# Mutating a minibinder against an Oscillospiraceae acyl-CoA thioesterase

The target is an acyl-CoA thioesterase from Oscillospiraceae, a type of enzyme that hydrolyzes acyl-CoA thioesters. The binding site is an exposed β-strand edge and the helical surface beside it.

Target sequence: MITSVFKLTVRGYELDSFGHVNNAVYLQYAEEAKWHFFSESKTLGVIEDLGLFPIILENKLRYMHELKMHDEVRIETTWSTKGKTLHFIHTIYNETENVKSCVVKGTIAFVDHERIMHDIPDELLQLEILQK

Starting binder, 94 residues: GRVEEVVIELKDGSTIRIEYDDDEGIHHVYHNPADPSAPEQSAEIELADPAQGRAQMDALRARPRAELAERFDALAERGASIDEITVLFLELAQ

This is the structural model for those sequences.
Amino acid sequence: MITSVFKLTVRGYELDSFGHVNNAVYLQYAEEAKWHFFSESKTLGVIEDLGLFPIILENKLRYMHELKMHDEVRIETTWSTKGKTLHFIHTIYNETENVKSCVVKGTIAFVDHERIMHDIPDELLQLEILQK
Amino acid sequence: GRVEEVVIELKDGSTIRIEYDDDEGIHHVYHNPADPSAPEQSAEIELADPAQGRAQMDALRARPRAELAERFDALAERGASIDEITVLFLELAQ
């Protein structure tokens, strides 16, 4: 299992009134990490050409430690497959404080325009990161 | 443990159900589409401080029901994902 990595620095407009990253923003960080993976693996076009759309069936978030303005954030994502679903675990690290901030786990299905579930595209299954 | 919930019926016939499980300290968010052939989507949110979860449900309930319906209907009208629904819940629960 190989981990994809996405990094960012916390921005001021992402903060709540206590100066911490709003809980809702963690979902947006996770979304950025997923799009980064699909972009870097060059699979977005393949999914679109097949007439398929990734949808999140389930998302589980566990908040552990805050992120503050200008904290450096690293998101490590492990990917796996089970049947027709793609599974992810995003581990969001506060690198400035060297602690784990949040874990986001979930499942993605690939559906067509009629919302019918399809197999994971073969091009994704061939990625080294999914070969475990 | 008692599960607390808010259920929002949307104009498109779908529902959003937001539950809080006091014993586990976990929010559950469900979007049940009107079309039974479409997949249900869900999220779980485990807070660092479980006491926040009840406060969040209280904050959500304190909002006018018309505001909740309007905001979630607007999301559903745009084809919003479970993540976008969850984001709106968390923003409204502040």

The binder's fourth strand pairs with target residues L57 to Y63, while its third helix lies against target N23, A24, L27 and I56. All structures and outcomes here are model predictions, untested by experiment. Mutations are always in the binder, and each mutant is compared with the baseline, the best design so far.

## A43Q and E46D

Binder A43 rests against target N59. E46 forms backbone hydrogen bonds with target L61 and Y63 and a salt bridge with R62. Against the starting design, the predicted binding outcome is a loss.

Q43 hydrogen-bonds to target N59 and reaches L61, while the shorter D46 keeps the backbone bonds but not the salt bridge. Binder A48 also loses its hold on target Y63 and M64, so loosening at the end of the strand may be the cost.

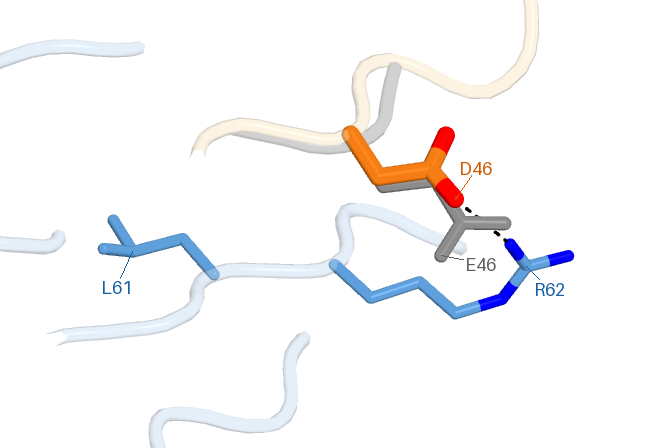
E46D beside target L61 and R62, with the old side chain gray, the new one orange and target residues blue. In every panel, a dashed line is a polar contact in that particular model; the discussion ignores those that don't recur across predictions.

## L47W and L60V

Binder L47, in the loop after the pairing strand, only grazes target N23 and Y63. L60, in the first helix, has no consistent target contact. This pair is predicted to strengthen the interaction, and it becomes the baseline.

W47 lies against both N23 and Y63, while V60 stays out of the interface. The broad indole probably covers surface that leucine hardly reaches, although the two mutations are not tested apart.

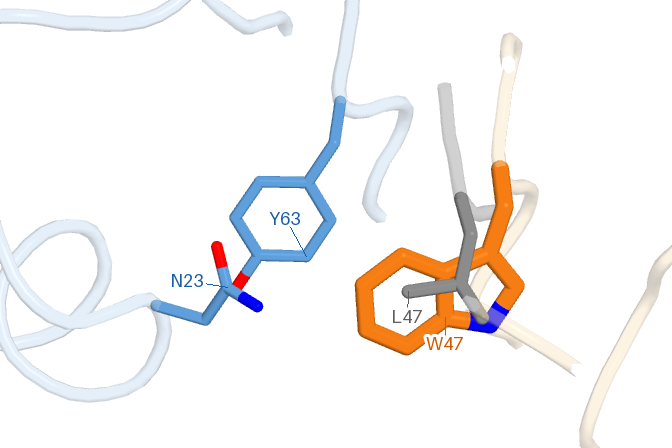
L47W with target N23 and Y63.

## E70Q and I82W

Binder E70, in the second helix, makes no lasting contact, and I82, in the third, sits against target I56. Modelled recognition of the target is better, and both mutations carry forward.

W82 still meets I56, and Q70 remains out of contact. Binder Q41 gains a hydrogen bond to the target I56 backbone and A48 settles against Y63, while W47 and L90 lose N23. These mixed shifts do not clearly explain the gain.

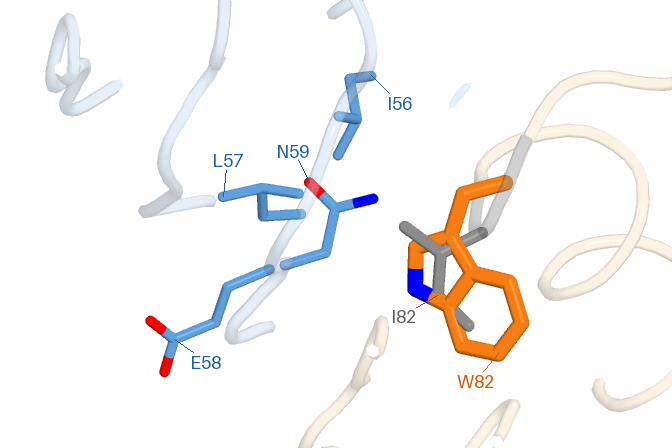
I82W near target I56, L57, E58 and N59.

## S37A and D83S

Binder S37 brushes target R115 from a loop. D83, in the third helix, hydrogen-bonds to target N59 and sits near the like-charged E31. In the model, this mutant looks like a step backward.

A37 changes little. S83 touches target L27 and hydrogen-bonds to both E31 and N59, while binder A48 loses side-chain contact with Y63. Removing an apparent repulsion is not enough, and serine may be too small for this polar spot.

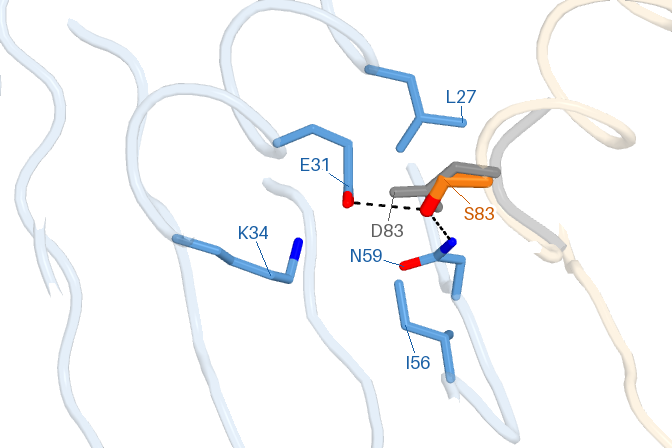
D83S among target L27, E31, K34 and N59.

## I45M and L90W

Binder I45 contacts target Y63 from the strand, and L90 contacts A24 from the helix. Together the mutations lower predicted affinity sharply.

M45 adds target L61, and W90 spreads onto N23 and Y63. However, binder W82 loses I56, V87 loses L27 and A48 loses side-chain contact with Y63. The extra bulk plausibly props the helix away from the target.

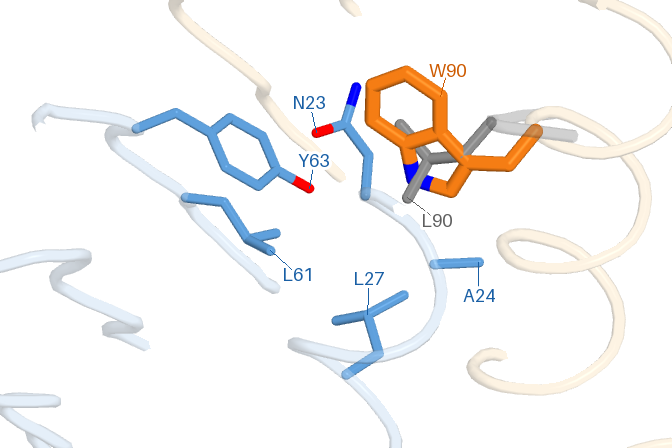
L90W near target N23, A24 and Y63.

## E44Q and W47V

Binder E44 pairs through its backbone with target N59 and L61 and lies alongside K60. W47 rests on target Y63. The computed result is a large loss in binding.

Q44 preserves those contacts, but V47 no longer holds the target, and neighboring A48 slips off the side chains of Y63 and M64. Losing the large ring is the likelier cause, though removing an acid beside K60 may contribute.

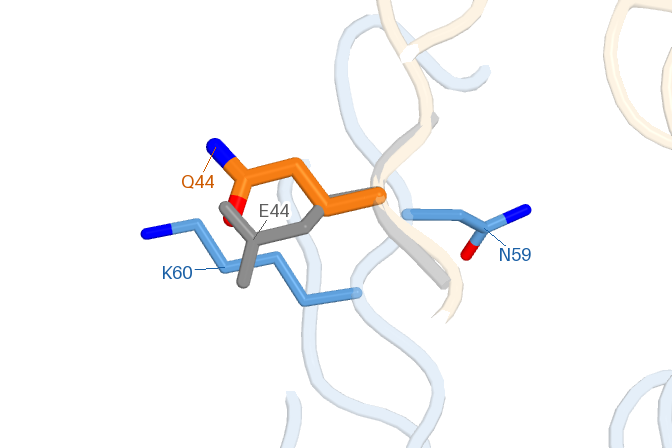
E44Q beside target N59 and K60.

## A43S and E46V

Binder A43 now only skims target N59. E46 still has its backbone bonds to target L61 and Y63 and its salt bridge with R62. The pair strengthens the predicted interaction and becomes the new baseline.

S43 is equally peripheral. V46 retains the backbone bonds and lies against R62 without a salt bridge, and binder W47 regains target N23. Valine's preference for β-strands could help, but neither mutation can be credited alone.

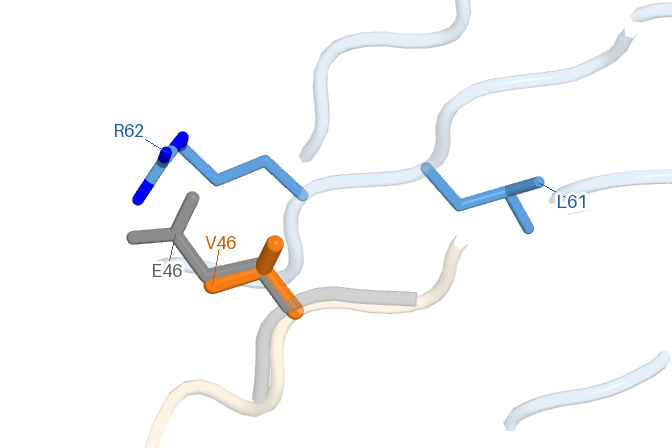
E46V beside target L61 and R62.

## E44R and L90D

Binder E44 sits in the paired strand next to target K60, and L90 covers target A24. Predicted recognition is far poorer.

The model finds no reliable binding arrangement, so new contacts cannot be read. Arginine would put a positive charge beside K60, and aspartate would put a negative one on a nonpolar contact. Either could be responsible.

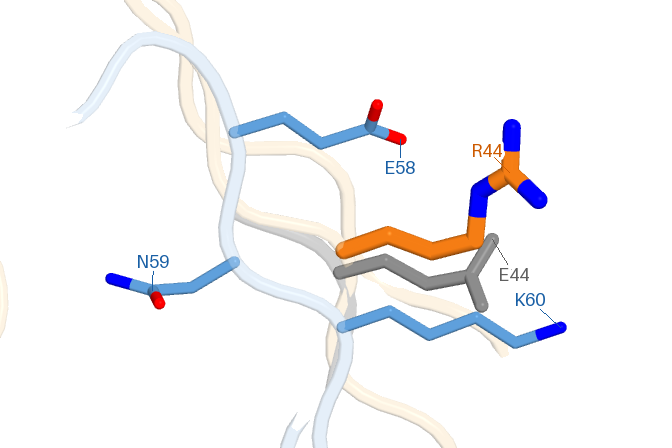
E44R with target E58, N59 and K60.

## P39L and S42T

Binder P39, in the loop before the strand, touches target L57 and R115. S42 makes backbone hydrogen bonds with target L57 and N59. For predicted binding, this mutant looks like a wash, and the baseline stays.

L39 keeps L57 and trades R115 for target M117. T42 preserves the pairing and adds contact with target E58. Both substitutions seem to maintain what the original residues provide.

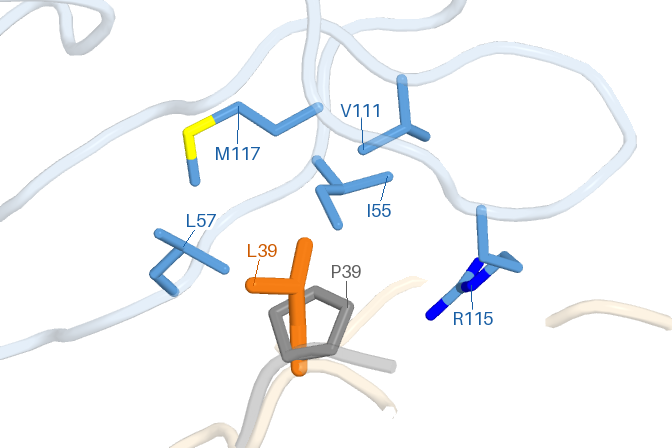
P39L near target L57, R115 and M117.

## W82I and T86A

On the binder's third helix, W82 contacts target I56 and T86 contacts L27. The two mutations leave predicted affinity about unchanged and are not kept.

I82 touches I56 and E58, while A86 scarcely reaches L27. Binder S43 gains a hydrogen bond to target N59 as D83 loses its own, and other contacts shift in both directions. The interface appears to compensate, so tryptophan at 82 does not look essential.

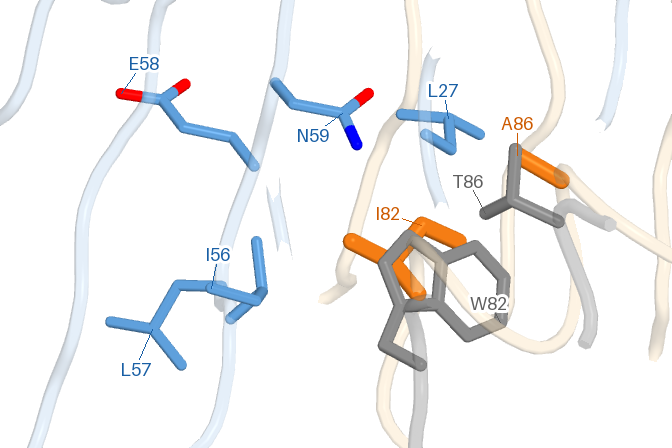
W82I and T86A with target L27, I56 and E58.

## S42D and A48Y

Binder S42 pairs with target L57 and N59. A48 hydrogen-bonds through its backbone to target Y63 and nestles against Y63 and M64. Relative to the baseline, the expected outcome is a large loss in binding.

D42 keeps its backbone bonds but brings an acid close to target E58. Y48 touches Y63 and M64 yet loses the backbone bond. Charge repulsion and crowding at the strand's end are both plausible.

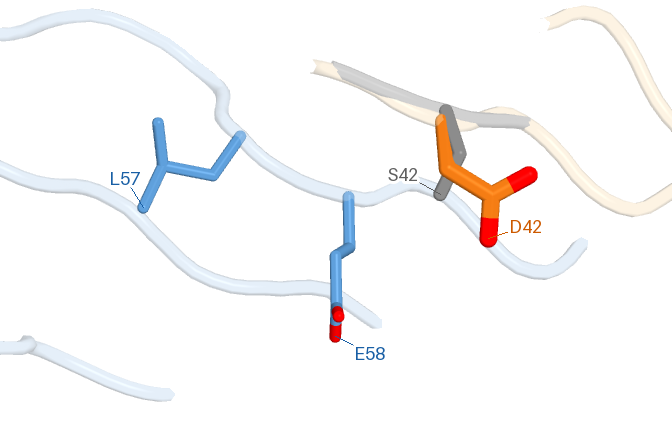
S42D beside target L57 and E58.

## S37A and P39L

Binder S37 lightly touches target R115 and I116, and P39 meets L57 and R115. In the model, this pair leaves the interaction essentially alone, so the baseline stands.

A37 has no persistent contact, and L39 again finds target L57 and M117. The loop seems to tolerate these nonpolar swaps. That also points toward D83S as the source of the earlier S37A and D83S loss.

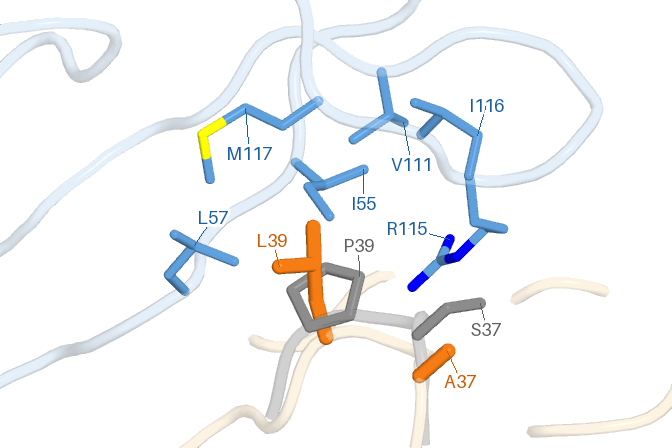
P39L and S37A near target L57, R115, I116 and M117.

## E40P and V46E

Binder E40 lies in the loop, just brushing target L57. V46 pairs with target L61 and Y63 and rests against R62. Predicted recognition is intact but no better, and neither mutation is kept.

P40 stays marginal, and E46 restores the salt bridge with R62. Binder V87 gains target A24 while W47 loses N23. The salt bridge seems to offer little net benefit, perhaps because an exposed charge pair competes with water.

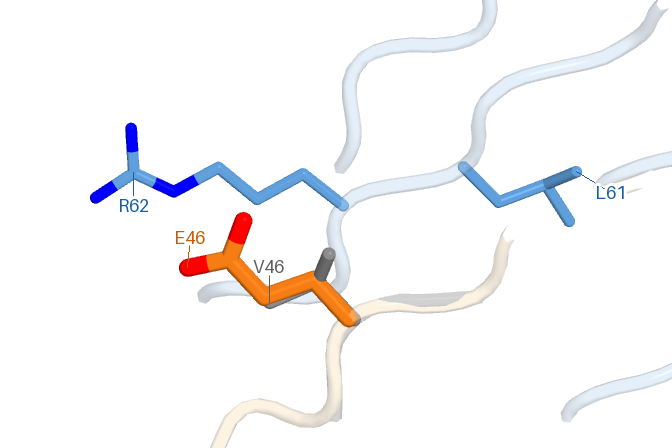
V46E beside target L61 and R62.

## A48F and Q52F

Binder A48 fits against target Y63 and M64, with a backbone bond to Y63. Q52, in the first helix, grazes target N23. This mutant looks like a step backward in computed binding.

F48 retains the alanine's contacts, including the backbone bond, and F52 finds no stable partner. The contacts do not explain the loss, though both mutants with a ring at 48 fare worse.

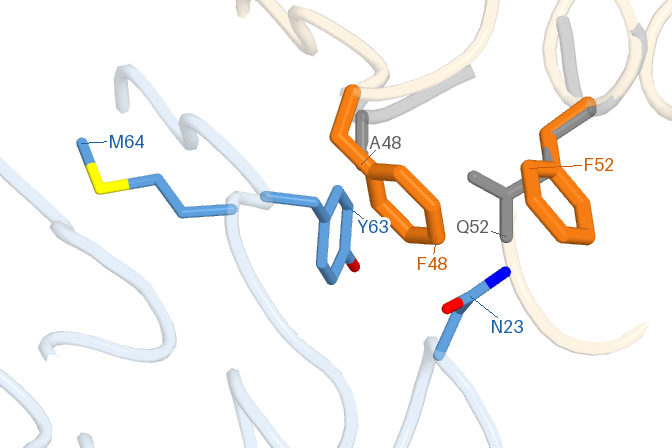
A48F and Q52F with target N23, Y63 and M64.

## D83N and Q94R

In this baseline, binder D83 touches target L27, hydrogen-bonds to N59 and forms a salt bridge with K34, despite the nearby E31. The terminal Q94 contacts target N22. The mutations keep predicted affinity about level and are not carried forward.

N83 keeps L27 and N59 and exchanges the salt bridge for a hydrogen bond to E31. R94 still meets N22. Size and hydrogen bonding may matter more than charge at 83.

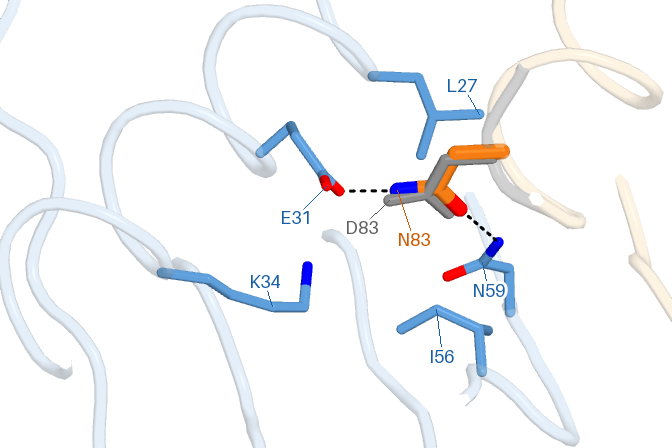
D83N among target L27, E31, K34 and N59.

## S42V and D83H

Binder S42 pairs with target L57 and N59, while D83 links to N59 and K34. The predicted change in binding is a loss.

V42 keeps the pairing and touches target E58, much as threonine does. H83 contacts target L27, Q28 and E31 and hydrogen-bonds to Q28, giving up the links to N59 and K34. The ring probably suits this spot less well than aspartate or asparagine, though valine may share the cost.

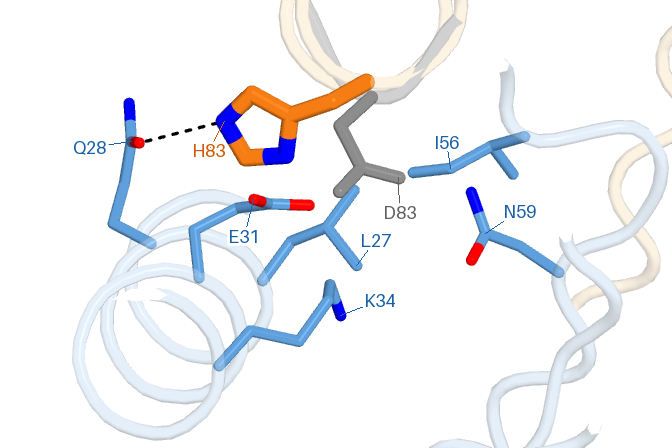
D83H near target L27, Q28, E31, K34 and N59.

## P39E and E40L

Binder P39 rests against target L57 and R115, with E40 at the fringe of L57. This pair greatly weakens the modelled interaction.

E39 contacts target L57 and M117, and L40 remains peripheral. Along the strand, binder E44 gains a salt bridge with target K60, but Q41, V46 and A48 lose contacts with L57, R62 and Y63, respectively. Since leucine is tolerated at 39, a charge against this nonpolar patch is a likelier problem than losing proline.

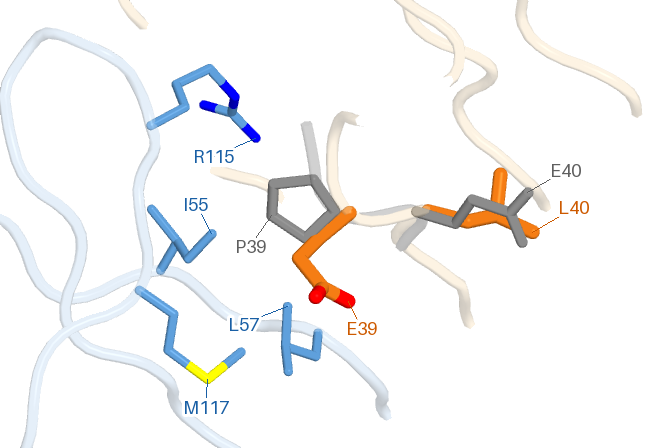
P39E and E40L near target L57, R115 and M117.

## A38Q and V46Q

Binder A38 hardly reaches target R115, and V46 lies beside R62 in the paired strand. Recognition is predicted to be about the same, leaving the baseline in place.

Q38 makes fuller contact with R115. Q46 keeps the backbone bonds to target L61 and Y63 and the contact with R62. Position 46 seems to accept several side chains while the pairing holds.

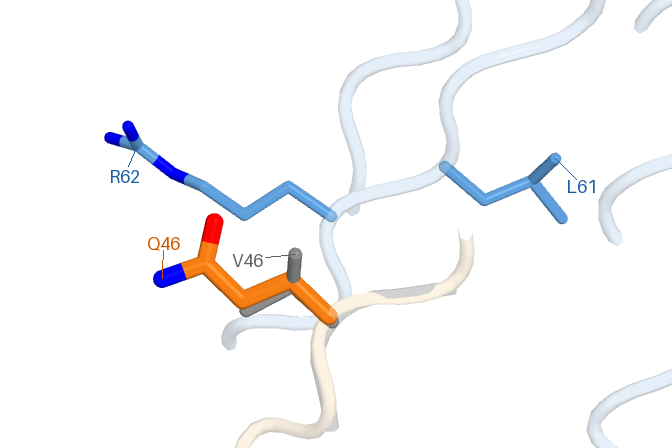
V46Q beside target L61 and R62.

## S43D and E91Y

Binder S43 makes only slight contact with target N59, as does E91, in the third helix, with A24. In the model, this mutant looks like a large step backward.

No dependable bound structure emerges, so any cause is speculative. Aspartate is a poor strand former and could disturb the pairing, while tyrosine could crowd the target helix around A24.

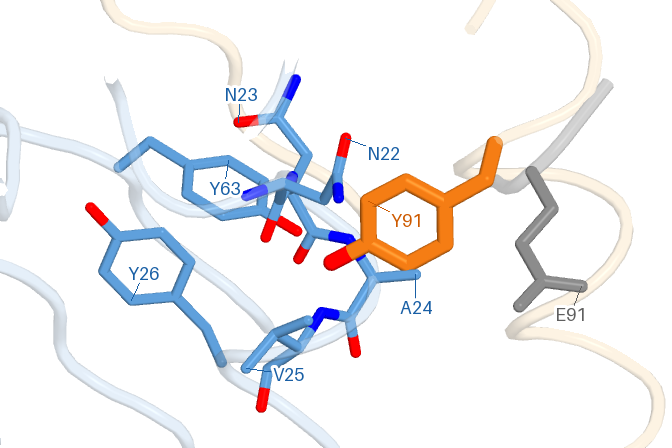
E91Y near target N23, A24 and V25, with the mutant laid onto the baseline's pose.

## The resulting binder

The best design carries A43S, E46V, L47W, L60V, E70Q and I82W. Its predicted binding is far better than the starting design's, and its interface is modelled with confidence.

Final sequence: GRVEEVVIELKDGSTIRIEYDDDEGIHHVYHNPADPSAPEQSSEIVWADPAQGRAQMDAVRARPRAELAQRFDALAERGASWDEITVLFLELAQ

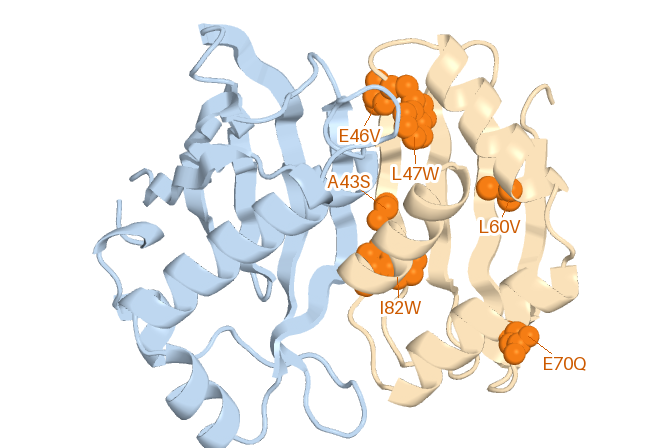
The final complex, with the target pale blue, the binder pale orange and side chains that differ from the start as orange spheres.

## What this target wants

The predictions favor a continuous strand pairing, with the backbones of binder positions 42, 44, 46 and 48 bonded to target L57, N59, L61 and Y63. They favor serine or threonine at 42 and glutamate at 44, beside target K60. Valine, glutamate and glutamine all serve at 46, so a salt bridge with R62 appears optional. Around target Y63, the preferred arrangement is isoleucine at 45, a large aromatic at 47 and a small alanine at 48. Proline or leucine suits 39, against target L57.

On the helix, the models favor a hydrophobic residue at 82 for target I56, aspartate or asparagine at 83 for N59, modest side chains at 86 and 87 by L27, and leucine at 90 over A24.

The features to avoid are those found in mutants with poorer predicted binding: acids at 39, 42, 43 or 90, arginine at 44, valine at 47, serine or histidine at 83, and bulky rings at 48, 90 or 91. Each comes from a double mutant, so the individual assignments remain inferences.